A nanobody against a Paraglaciecola toxin

The target is a toxin from Paraglaciecola sp. MB-3u-78, or possibly one domain of it: MKYKLHQEAIEDLKEIGRYTLKHHGKNQRNIYLQGINKHFESLADMPLMGRPRNEIKEGYYSSEYKKHVIFYLIQENFIEVLGVLHETMLPERHL

The starting nanobody, numbered sequentially rather than by an antibody scheme, is: QVQLVESGGGLVQAGGSLRLSCAASGSIFIILIMGWYRQAPGKQRELVATIRSDGNTDYADSVKGRFTISRDNAKNTVYLQMNSLKPEDTAVYYCRHRAFTDGGLARYWGQGTQVTVSS

Modelled complex:
Amino acid sequence: MKYKLHQEAIEDLKEIGRYTLKHHGKNQRNIYLQGINKHFESLADMPLMGRPRNEIKEGYYSSEYKKHVIFYLIQENFIEVLGVLHETMLPERHL
Amino acid sequence: QVQLVESGGGLVQAGGSLRLSCAASGSIFIILIMGWYRQAPGKQRELVATIRSDGNTDYADSVKGRFTISRDNAKNTVYLQMNSLKPEDTAVYYCRHRAFTDGGLARYWGQGTQVTVSS
């Protein structure tokens, strides 16, 4: 199964890249973004490994990667990544 | 179909107070973060304050102790109480939300409201 990024998720990744470049340098930005991309591939292979988020809306899922939480939908032939939020943007009981 | 509408801006003398409001309307499931940004003429837009859905707040150093952000989840409305206003607080103030809506997990901005602080 493949993954697709919603435009808002693409913008989230750009923001993550800018932050990590500014505060941690080019190598750490590349490592972190590559890690997120590998996690997207893992979610596409095993879409039900994530946490159901039906309290938001039925069919929504999330999965943690280090300091970020990935929100996604499971479609027939792919997962759709809705956004990638830093954990500090979320209430603890919804992580 | 989500709209953010700011109100409460205006002209005030230094040392005075204003209260900004931003009401969100449309098909909204959850607003995770509400916030206020400002942009003075010739300057970059800067973060002023944020409030999460659980009530946790964060402030820019330049406004800490003078400004208070709050939210009314029942009305999908965010407020910014601005006290001890200074001429350097003069800017267009924008509300911004990050929210789950029919369009997924999206970003929304208001049109802005002018705040002018005279000496």

Every structure and effect described here is a model's prediction, untested by experiment.

We begin with the starting design as the template, the best design so far. The first trial combines L32G in CDR1 with R96Y in CDR3, and predicted binding is reduced. The binder's Leu32 rests against the target's Leu90, whereas glycine, with no side chain, only grazes Met89. Tyr96 gains a hydrogen bond to the target's Glu15, but the binder shifts and its Phe100 leaves the target's Tyr60. The new bond probably cannot repay the lost hydrophobic contact.

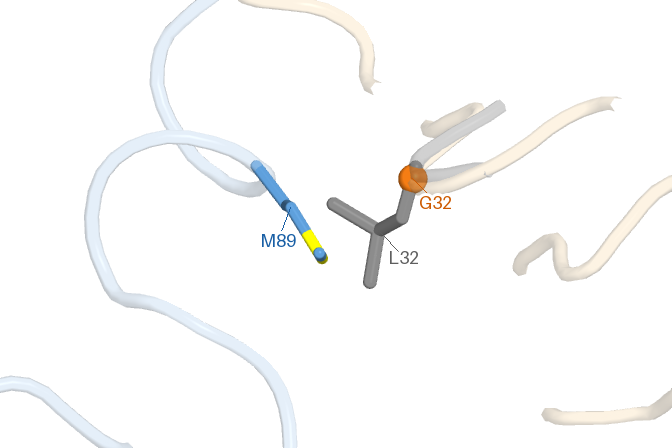
L32G near the target's Met89, with the old binder laid onto the new pose; in close-ups, old side chains are gray, new ones orange and target residues blue. Each close-up shows one of several predicted models, with close polar atoms joined by dashes; the discussion ignores those that don't recur across predictions.

Next come F29S in CDR1 and R52Y in CDR2, and the modelled interface deteriorates sharply. In the template, Phe29 lies against the target's Lys57, while Arg52 touches the target's Thr88 and Met89 and hydrogen-bonds to the Thr88 backbone. Serine is much smaller than phenylalanine, and tyrosine lacks arginine's flexible reach. The variant cannot be placed reliably, so we cannot say which matters.

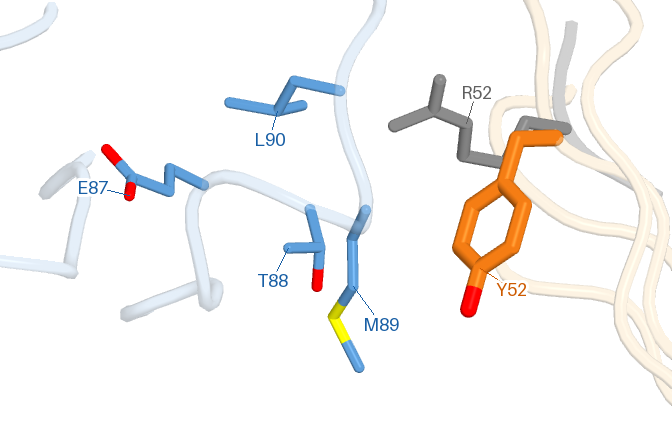
R52Y laid onto the earlier pose, beside the target's Glu87, Thr88, Met89 and Leu90.

With F29W and, in CDR3, R107H, predicted binding is essentially unchanged. Trp29 trades the target's Lys57 for Ile56 and His94. The binder's Arg107 forms salt bridges with Glu8, Asp12 and Glu15 on an acidic target helix; histidine gives these up but still hydrogen-bonds to Glu8. Those salt bridges may be worth less than they appear, or new hydrophobic contacts in the shifted pose may compensate. We keep the template.

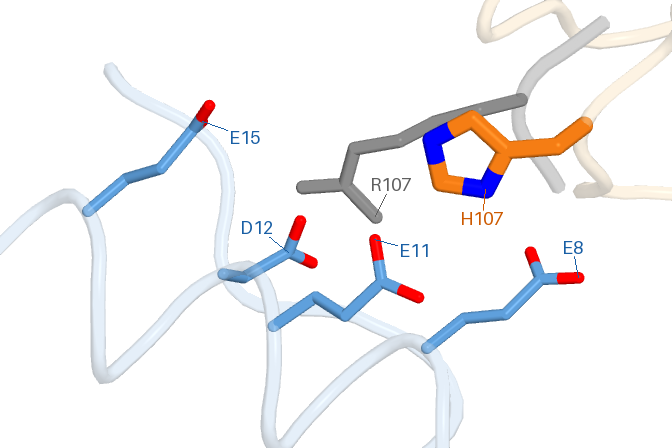
R107H with the target's Glu8, Glu11, Asp12 and Glu15.

The following trial pairs I33R in CDR1 with G103S in CDR3, and the modelled interface improves. Where Ile33 only brushes the target's Met89, the longer arginine settles against it, and also brings positive charge toward an acidic surface. Position 103 stays at the fringe, near the target's His6. The contacts point to Arg33, though the changes are not tested separately. Both enter the template.

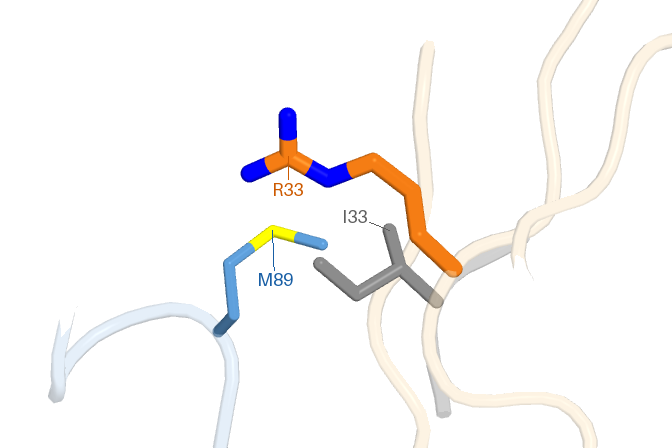
I33R beside the target's Met89.

Now take L105Y and A106H, neighbors in CDR3. Predicted binding stays about level. The binder's Leu105 sits on a target strand, over Leu82, Gly83 and Leu85. Tyrosine keeps Leu82 and Gly83, reaches Glu8 and hydrogen-bonds to Asp12, while His106 finds no lasting partner. As the pose moves, the binder's Arg52 loses its bond to the target's Thr88 backbone. Gains and losses seem to cancel, and neither change is kept.

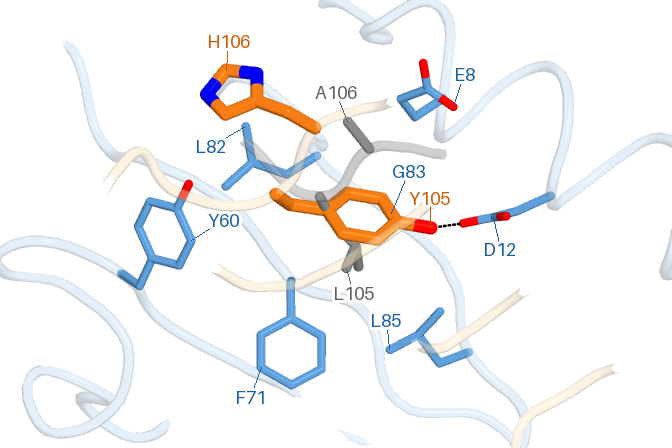
L105Y and A106H with the target's Glu8, Asp12, Tyr60, Phe71, Leu82, Gly83 and Leu85.

Reversing the earlier change with R33I, together with G104F in CDR3, is computed to be strongly unfavorable. Ile33 still meets the target's Met89, and Phe104 fills space against the target's Ile56, Tyr60, Phe71 and Leu82. That sounds attractive, but the binder's Phe100 already uses much of this patch, and it now loses Tyr60. The added ring may compete with it, or the loop may need glycine's backbone freedom.

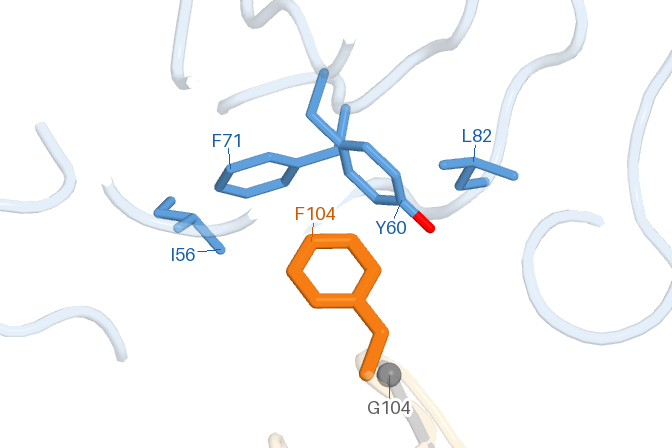
G104F among the target's Ile56, Tyr60, Phe71 and Leu82, with the old binder laid onto the new pose.

We turn to L32I and L105Q, and predicted binding is greatly reduced. Ile32 touches the target's Leu85 instead of Leu90. Gln105 makes hydrogen bonds with the target's Tyr60 and Leu82, but gives up leucine's nonpolar fit over the strand. Since tyrosine was tolerated here, a plausible reading is that this site wants a sizeable hydrophobic surface, although the branching of Ile32 could also contribute.

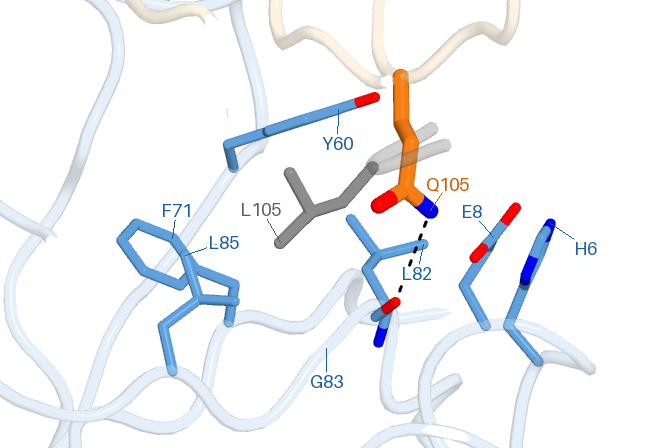
L105Q with the target's Glu8, Tyr60, Phe71, Leu82, Gly83 and Leu85.

In CDR2, S53L and D54I leave predicted binding much the same. Leu53 makes no lasting contact, and position 54 exchanges the target's Pro91 for His94. One peripheral contact replaces another, so the extra hydrophobic bulk seems to buy little. The template stands.

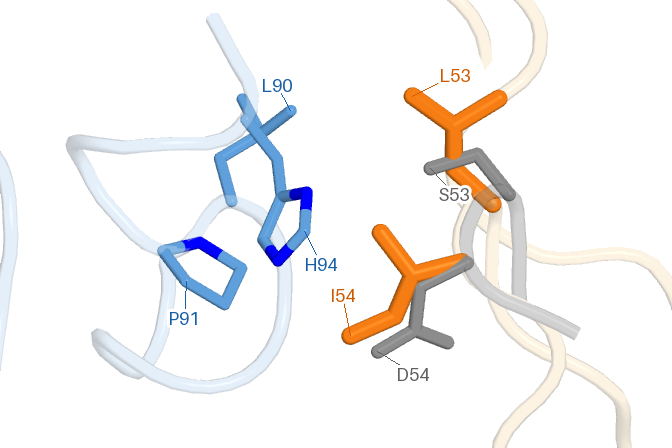
D54I and S53L near the target's Leu90, Pro91 and His94.

R52Y returns, this time with S103D, and the modelled interface deteriorates badly. Tyr52 leans on the target's Met89 but loses arginine's hold on Thr88. Asp103 makes a backbone hydrogen bond to the target's Lys57, while the binder's Leu105 slips off Leu82. Two large setbacks now share Tyr52, which suggests that a rigid ring suits this position poorly.

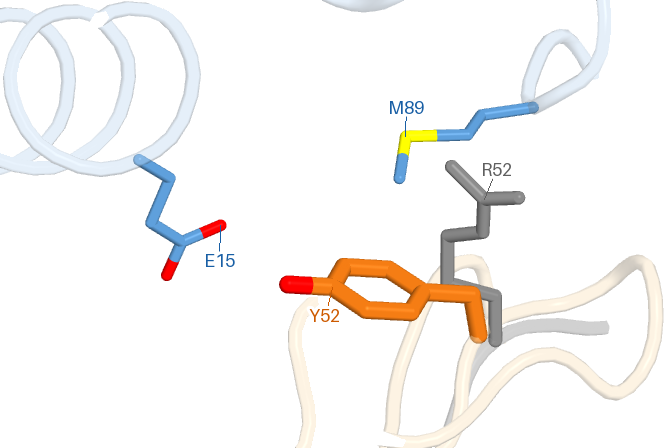
R52Y with the target's Glu15 and Met89, the old binder laid onto the new pose.

The pair R33S and F100Y is computed to be unfavorable. Serine is too short to do more than skim the target's Met89. The binder's Phe100 nestles among the target's Ile56, Tyr60 and Phe71; tyrosine keeps only Ile56 of these and hydrogen-bonds to the backbone of Glu55 and Ile56. Satisfying its hydroxyl may draw the ring away from the aromatic patch, but either change could account for the decline.

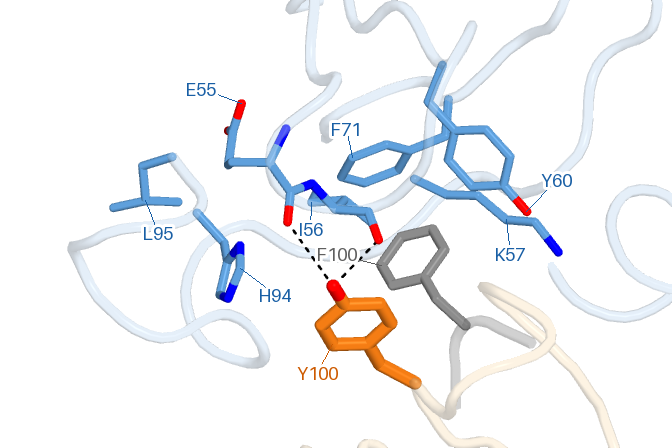
F100Y with the target's Glu55, Ile56, Tyr60 and Phe71.

Staying in CDR3, we try T101S and G104D, and predicted binding is reduced by a wide margin. Ser101 loses a faint contact with the target's Tyr60, and Asp104 hovers near Lys57 and Tyr60 without a salt bridge. These small differences do not explain the result. With both aspartate and phenylalanine at 104 accompanying steep declines, glycine may matter for the loop's shape.

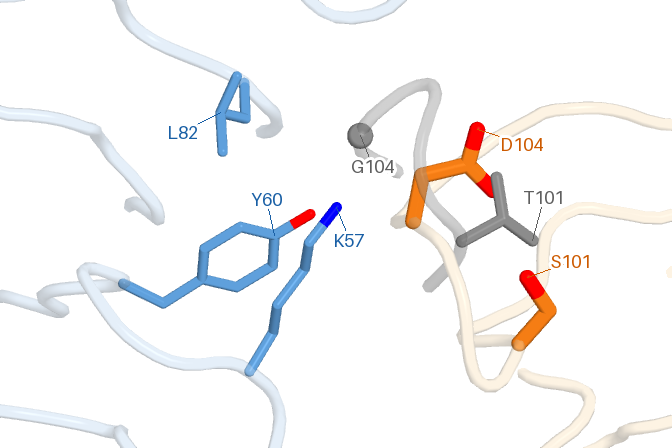
G104D and T101S near the target's Lys57, Tyr60 and Leu82.

With F29L and D54F, the modelled interface deteriorates. Leu29 leaves the target's Lys57 and scarcely reaches Ile56. Phe54 spreads over the target's Leu90, Pro91 and Glu92, while the binder's Arg52 loses its bond to the Thr88 backbone. As with isoleucine at 54, added hydrophobic surface brings no evident net gain.

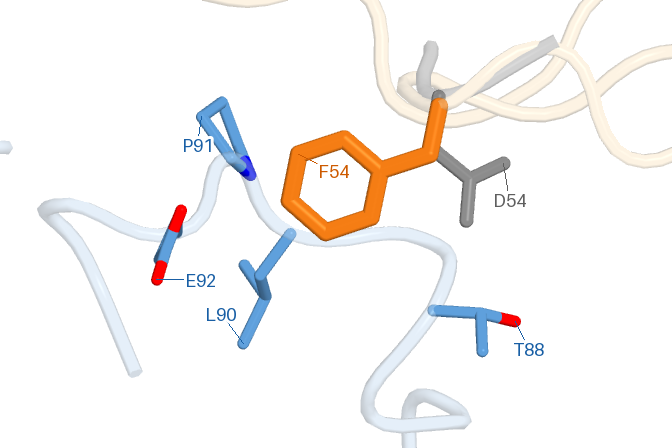
D54F with the target's Thr88, Leu90, Pro91 and Glu92, the old binder laid onto the new pose.

Combining L32G with R52F is computed to be highly unfavorable. The changes remove the side chains that hold the target's Leu90 and Thr88, and no dependable binding arrangement emerges. This fits the earlier trials with glycine at 32 or a ring at 52: both native residues probably help grip this stretch of the target.

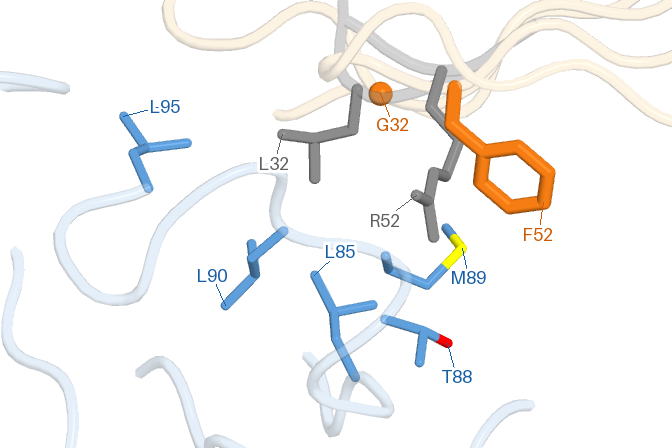
R52F and L32G laid onto the earlier pose, with the target's Leu85, Thr88, Met89 and Leu90.

For F100Y with L105K, predicted binding is severely reduced, and the variant's position on the target is uncertain. The template's Phe100 and Leu105 cover adjoining nonpolar surfaces around the target's Phe71 and Leu82. Burying a hydroxyl and a charge there would mean stripping them of water, a likely costly exchange.

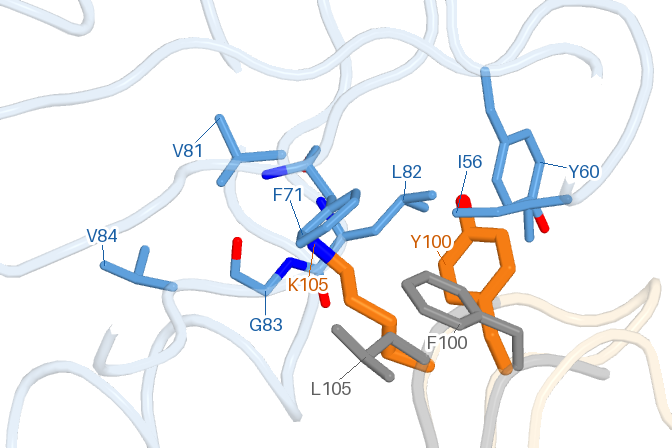
F100Y and L105K laid onto the earlier pose, with the target's Ile56, Tyr60, Phe71, Leu82 and Gly83.

Now consider N56I in CDR2 and R107L in CDR3. Predicted binding is improved. The binder's Asn56 has no regular partner, but isoleucine finds the ring of the target's Tyr19. Leu107 gives up arginine's salt bridges and simply lies against the target's Glu8. The pose shifts, bringing the binder's Ile30 onto Pro91 and Leu32 onto Leu85 and Met89, although such contacts also appear in poorer variants. The Tyr19 contact may be the gain, with the exposed salt bridges dispensable, as His107 suggested. Both changes join the template.

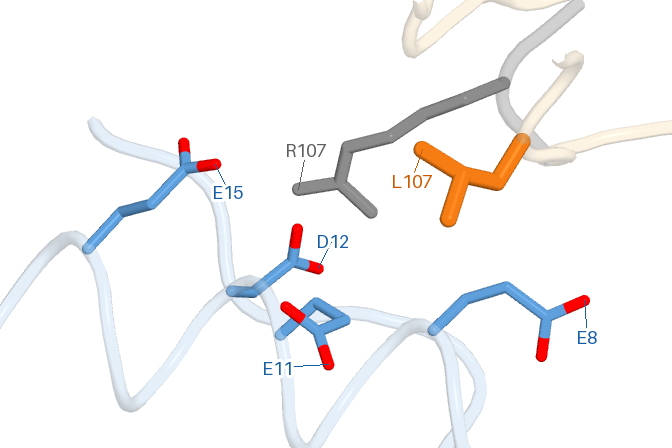
R107L with the target's Glu8, Glu11, Asp12 and Glu15.

On this template we make F29I and A106G, and the modelled interface improves. Neither Phe29 nor Ala106 engages the target consistently in this pose. Ile29 just approaches the target's Arg93, and Gly106 remains free of it. The contacts offer no real explanation, though easier loop conformations are a possibility. We carry both forward.

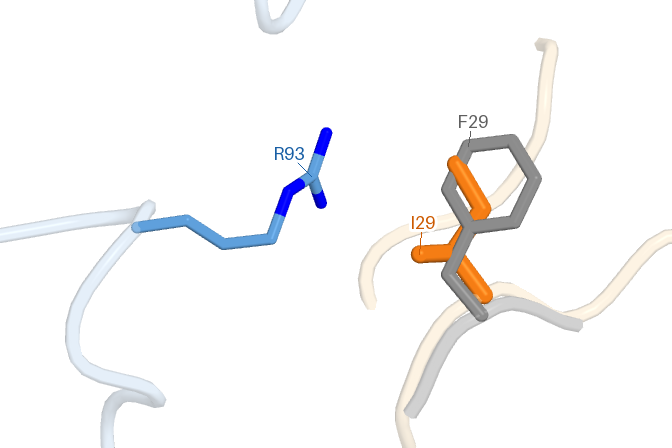
F29I near the target's Arg93.

Within CDR3, R98H and G104Q are computed to be very unfavorable. The binder's Arg98 lies along the target's Glu8, forms a salt bridge with Asp12 and hydrogen-bonds to the Leu82 backbone. Histidine, shorter and mostly neutral, is unlikely to span helix and strand that way, and glutamine again displaces glycine at 104. The variant has no trustworthy pose, so the causes stay entangled.

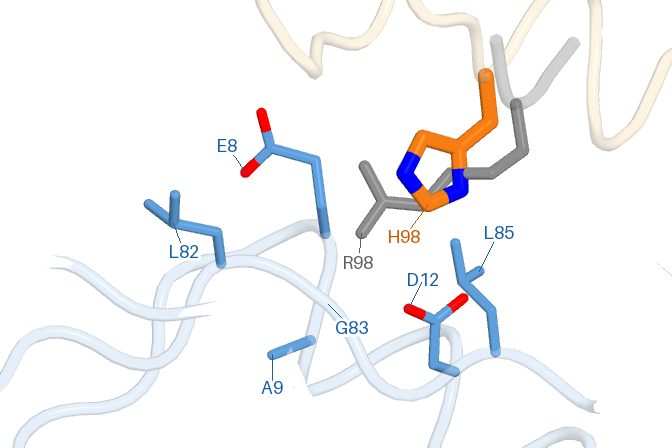
R98H with the target's Glu8, Ala9, Asp12, Leu82, Gly83 and Leu85.

The best design therefore carries F29I, I33R, N56I, G103S, A106G and R107L. Its interface is confidently modelled, and its predicted binding is greatly improved over the start.

Its sequence is: QVQLVESGGGLVQAGGSLRLSCAASGSIIIILRMGWYRQAPGKQRELVATIRSDGITDYADSVKGRFTISRDNAKNTVYLQMNSLKPEDTAVYYCRHRAFTDSGLGLYWGQGTQVTVSS

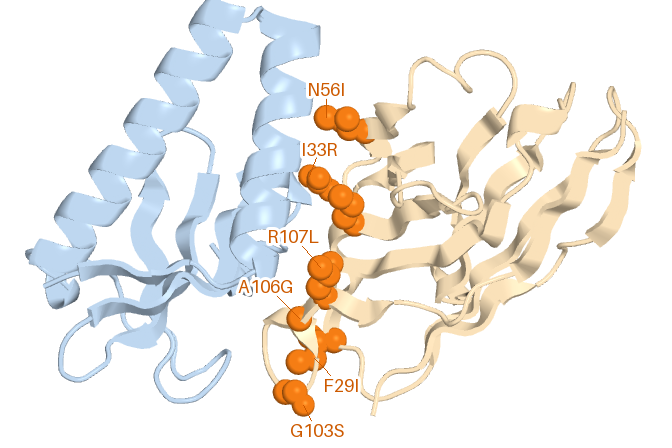
The final complex, with the target pale blue, the binder pale orange and side chains that differ from the start as orange spheres.

So what does this target want? The predictions favor a hydrophobic center, with the binder's Phe100 against the target's Ile56 and Phe71, and Leu105 over Phe71, Leu82 and Leu85. Around it, they favor the binder's Leu32 on Leu85 and Met89, Ile30 on Pro91 and Ile56 on the target's Tyr19. Long, positive side chains suit the acidic helix at particular places: the binder's Arg98 pairs with Asp12, Arg33 with Glu15, and Arg96 with Glu11 and Glu15, while leucine suffices at 107. The binder's Arg52 holds the target's His86, Thr88 and Met89, and its Asp58 meets the target's Arg18 and Lys22.

The predictions argue against replacing the binder's Gly104, putting a ring at 52, shrinking 32 or 33, adding a hydroxyl at 100, or placing glutamine or lysine at 105. Because every trial pairs two changes, these preferences are inferences, firmest where the same pattern recurs with different partners.